Client: Which surface of the target does this minibinder cover?

Consultant: A patch of strands and loops, mixing aromatic and charged side chains, on the probable endolytic peptidoglycan transglycosylase RlpA from a Gemmatimonadota bacterium. The complexes are modeled, and every binding outcome is predicted from them rather than measured.

Client: The target is MAEYRVNGVTYRVLDTSYGYEETGMASWYGEQFHGRPTSSMEPFDMNGVSAAHRSLPIPSWVRVTNLSNGRRLVVRVNDRGPFADTDRRIIDLSYGAAVLLGMVEEGVTQVRIEAVEPWQTRTSGC

The 70-residue starting binder is QTPFTKDIRRAKKLLREFKAAPKKEELRLERKIFRLLDAFAIMADEMTDRDRRTAKRLDKRHKRIYKEKR

A model of the two together, with the target as the first chain:
């Protein structure tokens, strides 16, 4: 089991994403971070469909449901965070993901996230 | 006087705006605040002790304002 530290706090990485489910607040981040390395060392692409999460293995895939409008999207977790307001915030979405989920203007929204395998996308009917 | 002086000033300004904001603007302002607070957390090892303490106070101030506006 891996771990990492941010601002003096230790976070533990789950051994598996299997069965992971959580409800909480999503926010999004965009062009000020475009091109910087993610935790997976790939450059952040704000127009991609990706997310940051504190404990899921990298990579993981989660189905995000925007509870305010019912939109759903599978995103790839490729980064760590969010680290502020962690009592409420459970995931930080790329701009591209936020566009597809209809939450850009609102800035934050309540979501449910559920880990999936890449082959368990919408076409499989879950 | 540090690389974080501008961002700290901006976070203070955004918190004042959030406190005074109408309901319809609150979440948009919170996202902007989150970007700065997350950056402070990520960059904490690059900050002076003084800047880290200031960032911690700003995080607490955000939570206090949020509770007051509920």
């Amino acid at each position: 089991m891996a771990e990492y530290r941010v601002n003096g706090v230790t976070y533990r990485v789950l051994d598996t994403s299997y069965g992971y489910e959580e409800t909480g607040m999503a926010s999004w981040y965009g062009e000020q971070f475009h091109g910087r390395p993610t935790s997976s060392m790939e450059p952040f692409d704000m127009n991609g469909v990706s997310a940051a999460h504190r404990s899921l293995p990298i990579p993981s895939w989660v189905r995000v449901t925007n509870l305010s409008n019912g939109r759903r999207l599978v995103v790839r977790v490729n980064d760590r965070g969010p680290f502020a307001d962690t009592d409420r915030r459970i995931i930080d979405l790329s701009y591209g993901a936020a566009v597809l989920l209809g939450m850009v203007e609102e800035g934050v929204t309540q979501v449910r996230i559920e880990a999936v395998e890449p082959w368990q996308t919408r076409t499989s009917g879950c | 006087q540090t690389p974080f002086t501008k961002d700290i000033r901006r976070a203070k300004k955004l918190l004042r705006e959030f406190k005074a904001a109408p309901k319809k603007e609150e979440l948009r302002l919170e996202r902007k605040i989150f970007r700065l607070l997350d950056a402070f957390a990520i960059m904490a090892d690059e900050m002076t002790d003084r800047d880290r303490r200031t960032a911690k106070r700003l995080d607490k101030r955000h939570k206090r304002i949020y509770k007051e506006k509920r």

What happens on changing binder Arg35 to Asn?

Consultant: This variant is expected to be a stronger binder and becomes the parent, the design that further changes build on. In the binder's second helix, arginine only grazes target Gln32 and Phe33, whereas asparagine rests against Tyr29 and Phe33. A shorter side chain may fit these rings better.

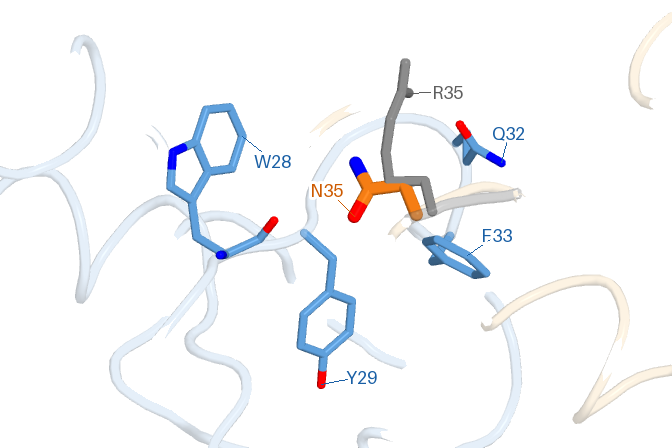
Arg35 to Asn, with the old side chain gray, the new one orange, and target Trp28, Tyr29, Gln32 and Phe33 blue. Dashes in these pictures mark polar contacts in a single prediction; only those that persist from model to model count as bonds in the text.

Client: And Arg31 to Leu, a turn away?

Consultant: A much weaker binder is expected, so arginine stays. Leucine keeps the contacts with target Trp28 and Gly107 and adds Ser27, so lost packing is no explanation. The site may prefer a side chain with a polar group.

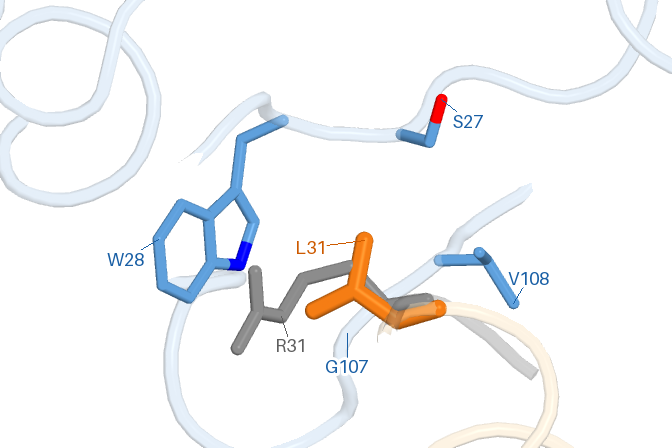
Arg31 to Leu beside target Ser27, Trp28 and Gly107.

Client: What about Ala39 to Tyr, along the same helix?

Consultant: It is expected to be a much stronger binder, and Tyr39 joins Asn35 in the parent. Alanine meets only target Phe33, while tyrosine also reaches Gln32, plausibly covering more surface, although binder Asn35 loses touch with that phenylalanine.

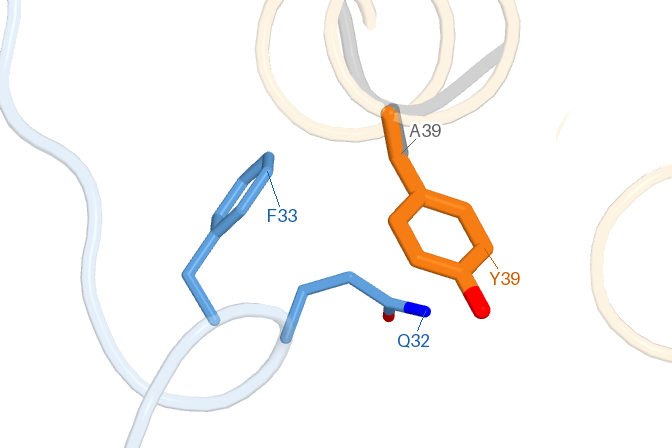
Ala39 to Tyr beside target Gln32 and Phe33.

Client: How does Asp38 to Gly fare?

Consultant: Expect a far weaker binder. The parent's aspartate lies against target Pro82, hydrogen-bonds to the backbone of Phe83 and Ala84, and forms a salt bridge with Arg89. The glycine variant cannot be placed reliably on the target, which suggests that aspartate anchors the helix.

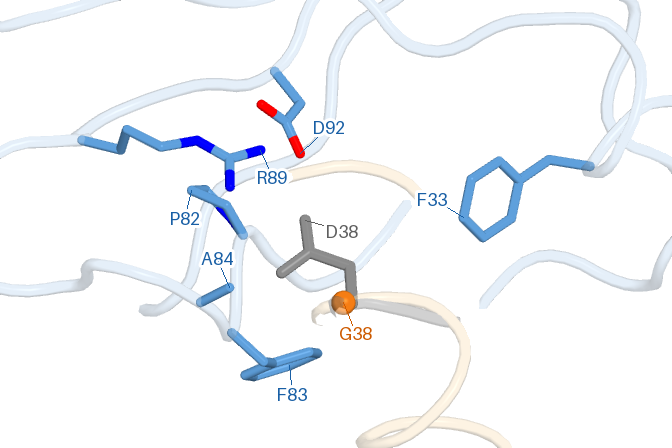
Asp38 to Gly near target Pro82, Phe83, Ala84 and Arg89.

Client: And Leu27 to Ile, early in that helix?

Consultant: This too is expected to be a much weaker binder. Leucine touches target Val108, and isoleucine adds Glu106. Despite new polar contacts elsewhere, binder Arg28 loses its backbone hydrogen bond to target Glu106, and binder His62 leaves target Asp85. Branching near the backbone may shift the helix.

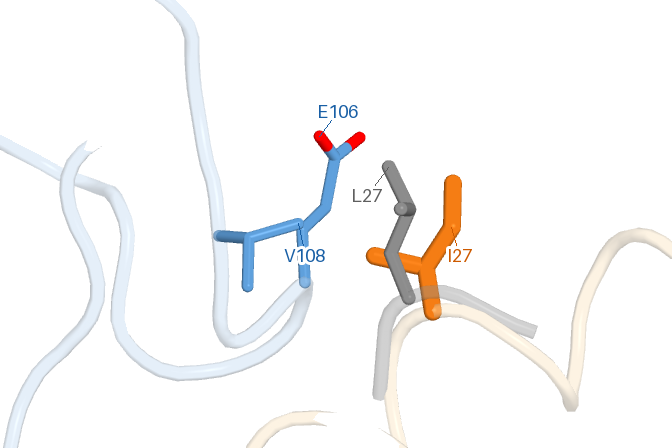
Leu27 to Ile beside target Glu106 and Val108.

Client: What does Leu36 to Asp do?

Consultant: Predicted binding is about the same, so the parent stands. Leucine skims target Gln32, and aspartate hydrogen-bonds to it. At the interface's edge, that bond may merely replace one with water.

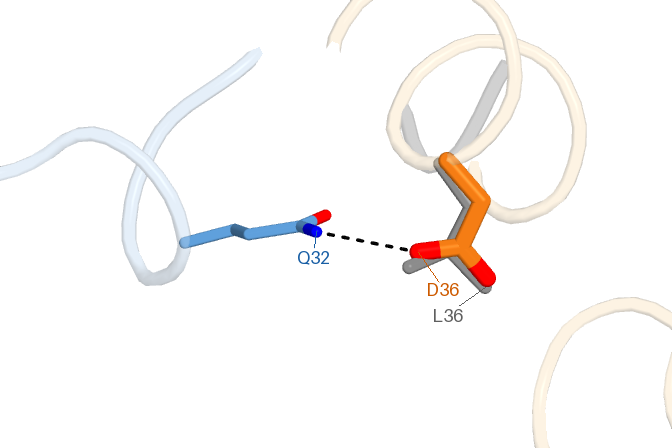
Leu36 to Asp beside target Gln32.

Client: How about Leu27 to Val?

Consultant: The variant is expected to be a weaker binder than the parent. Like isoleucine, valine touches target Glu106 as well as Val108, and binder His62 loses target Asp85. Both side chains branch at the beta carbon, which may be awkward here.

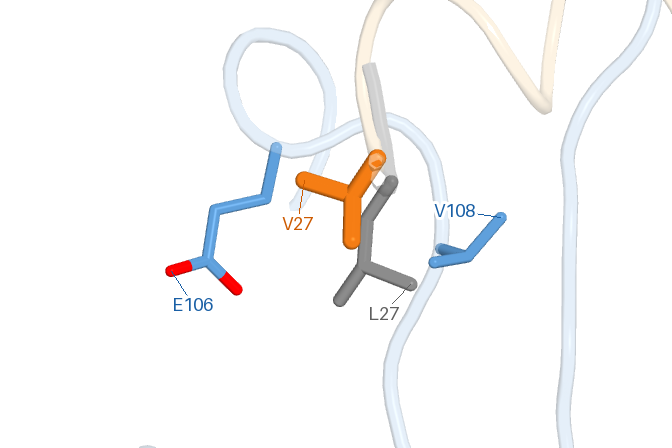
Leu27 to Val near target Glu106 and Val108.

Client: And Arg31 to Gln?

Consultant: It is expected to be a comparable binder and is not kept. Glutamine preserves arginine's contacts with target Trp28 and Gly107 and hydrogen-bonds to the Trp28 backbone, which a leucine side chain cannot do. A positive charge appears dispensable.

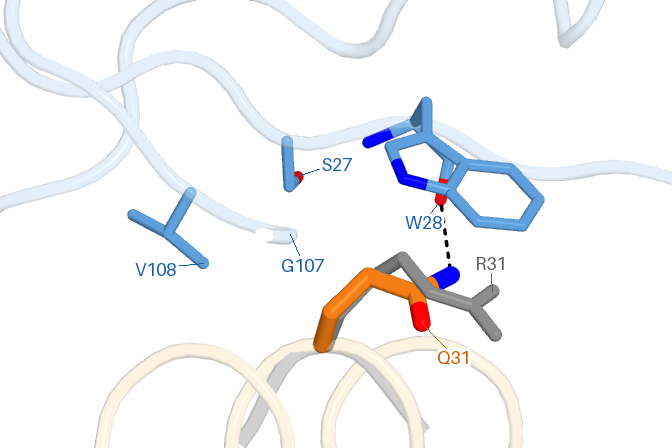
Arg31 to Gln beside target Trp28 and Gly107.

Client: What if the change is Arg31 to Pro?

Consultant: A far weaker binder is predicted. Proline keeps target Gly107 and gains Val108 but gives up Trp28, and the backbone bond between binder Arg28 and target Glu106 disappears. Lacking an amide hydrogen, proline probably also distorts the helix.

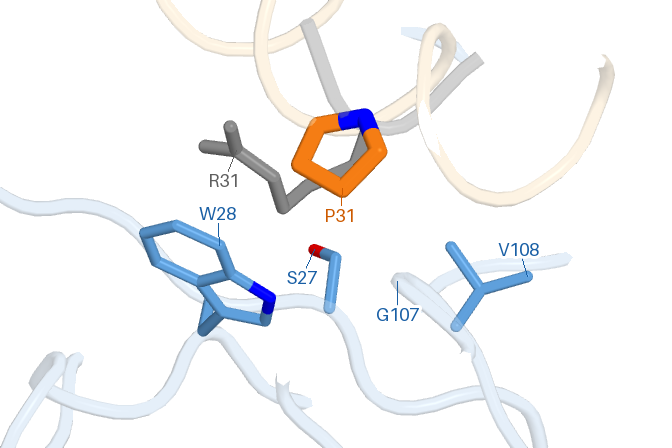
Arg31 to Pro near target Trp28, Gly107 and Val108.

Client: And Met43 to Glu, late in the second helix?

Consultant: Expected binding is essentially unchanged, so methionine stays. Glutamate turns a glancing contact with target Arg36 into a salt bridge, perhaps too exposed to water to add much.

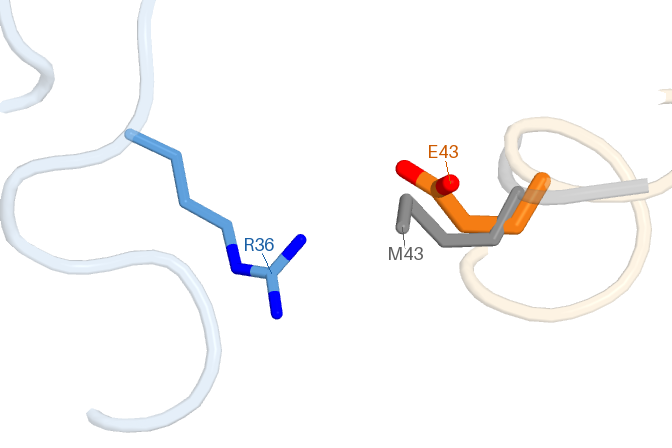
Met43 to Glu beside target Arg36.

Client: What comes of Leu36 to Ala?

Consultant: Neither a stronger nor a weaker binder is expected, and the parent remains. Both side chains only brush target Gln32. Together with the aspartate variant, this suggests a tolerant position.

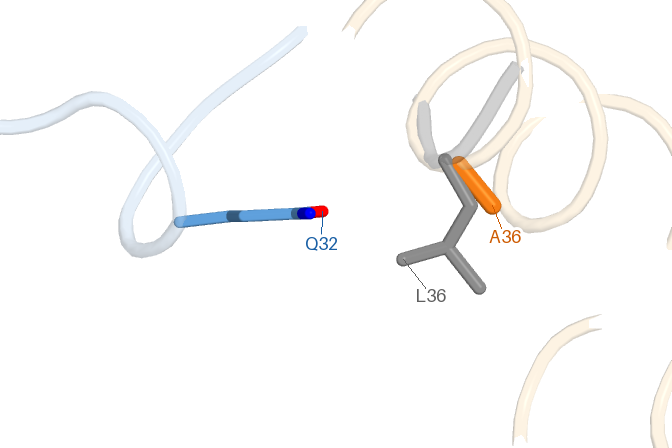
Leu36 to Ala near target Gln32.

Client: How does Asp38 to Glu compare?

Consultant: It is expected to be a much weaker binder. Glutamate retains aspartate's bonds to target Phe83, Ala84 and Arg89, and adds packing against Phe33 and Phe83. However, binder Leu37 and His62 lose target Ala84 and Asp85, respectively. The extra length may push the binder away from this loop.

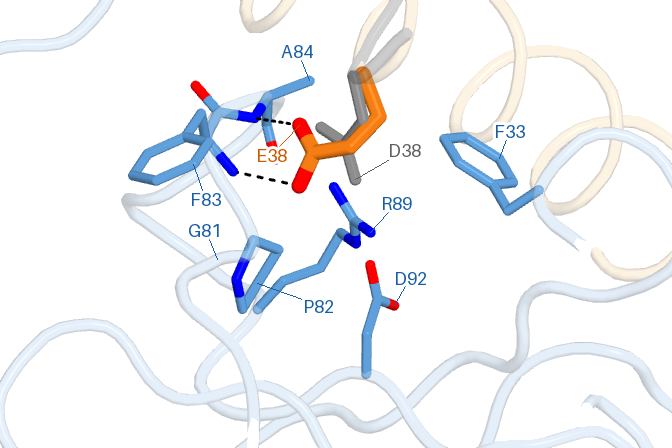
Asp38 to Glu among target Phe33, Phe83, Ala84 and Arg89.

Client: And Glu30 to Pro?

Consultant: The prediction is again a much weaker binder. Glutamate pairs with target Arg88, despite the like charge of nearby Asp85; proline loses that salt bridge and hardly reaches Val108. Contacts rearrange along the binder's second and third helices, so backbone distortion may contribute too.

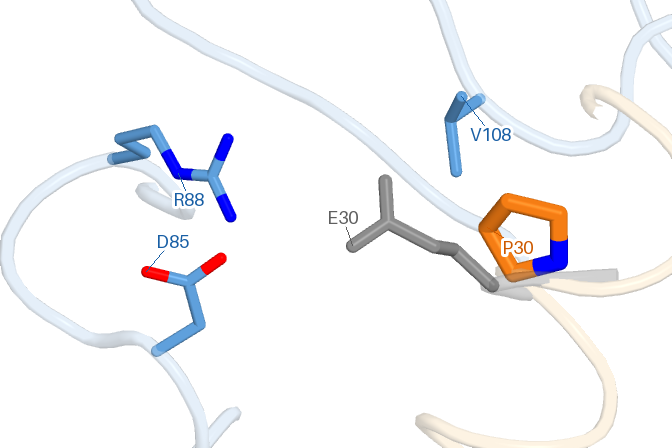
Glu30 to Pro near target Asp85, Arg88 and Val108.

Client: What about Arg31 to Trp?

Consultant: A binder of similar strength is expected, so arginine remains. Tryptophan keeps target Trp28 and Gly107, adds Val108 and hydrogen-bonds to the Trp28 backbone. Losses may offset this: binder Asn35 leaves target Tyr29, and binder Arg28 loses its bond to target Glu106.

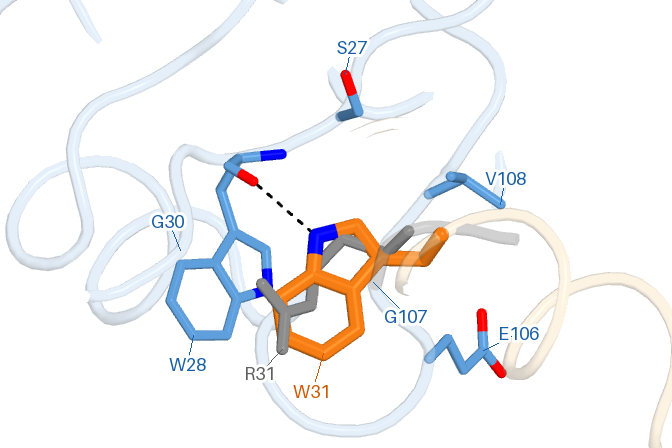
Arg31 to Trp beside target Trp28, Gly107 and Val108.

Client: And Leu27 to Gly?

Consultant: This variant is expected to be a stronger binder and becomes the parent. Leucine rests on target Val108, while glycine scarcely meets Glu106, Gly107 and Val108. The contacts don't explain the gain, though removing the side chain might let the helix settle against this loop.

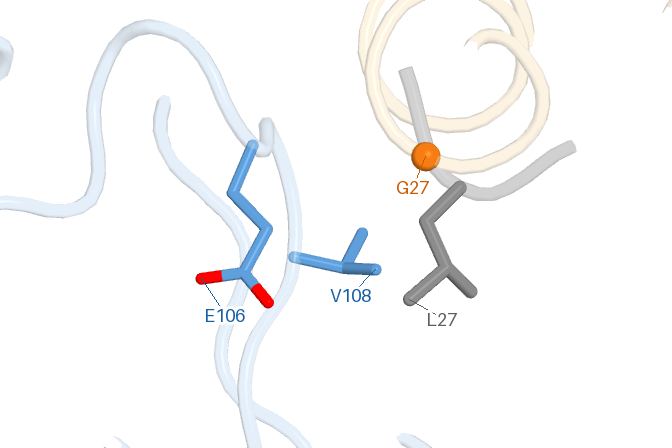
Leu27 to Gly beside target Glu106 and Val108.

Client: How does Phe34 to Tyr turn out?

Consultant: It is expected to bind about as well as the parent, which keeps phenylalanine. Either ring sits among target Met25, Asp85, Arg89 and Val108. The hydroxyl adds hydrogen bonds to Asp85 and Arg88, perhaps just repaying the cost of shedding water.

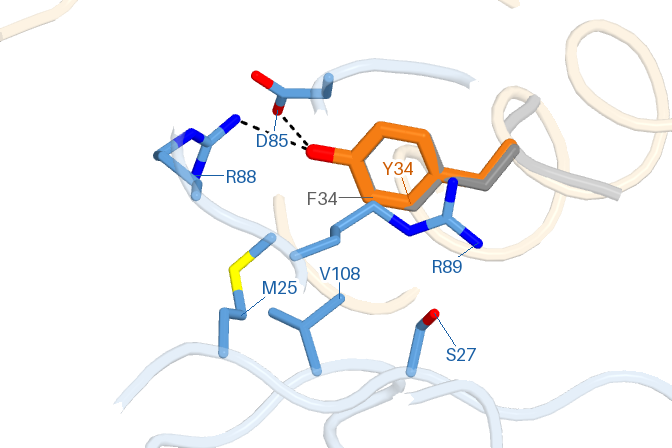
Phe34 to Tyr among target Met25, Asp85, Arg88, Arg89 and Val108.

Client: Which design ranks best overall?

Consultant: The one combining Arg35 to Asn, Ala39 to Tyr and Leu27 to Gly, expected to be a much stronger binder than the start. Its sequence is QTPFTKDIRRAKKLLREFKAAPKKEEGRLERKIFNLLDYFAIMADEMTDRDRRTAKRLDKRHKRIYKEKR

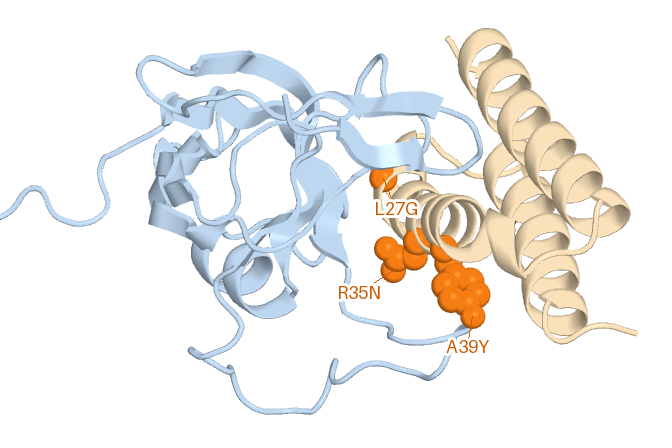
The final complex, with the target pale blue, the binder pale orange and the changed side chains as orange spheres.

Client: So what does this target want from a binder?

Consultant: The predictions favor an interface carried by the second helix, with Asp38 holding the target's Phe83 and Ala84 backbone and Arg89, and Glu30 paired with target Arg88. They favor an aromatic ring at binder position 34, asparagine at 35 against target Tyr29, and glycine at 27. Tyrosine at 39 brings a large predicted gain, although its contacts are not evident in the final model.

Position 31 seems to need a hydrogen-bond donor that can lie against target Trp28: arginine, glutamine and tryptophan all serve, and in the final design arginine also pairs with target Glu31. Positions 36 and 43 tolerate the changes tried. The predictions disfavor proline at 30 or 31, leucine at 31, beta-branched residues at 27, and glycine or glutamate at 38.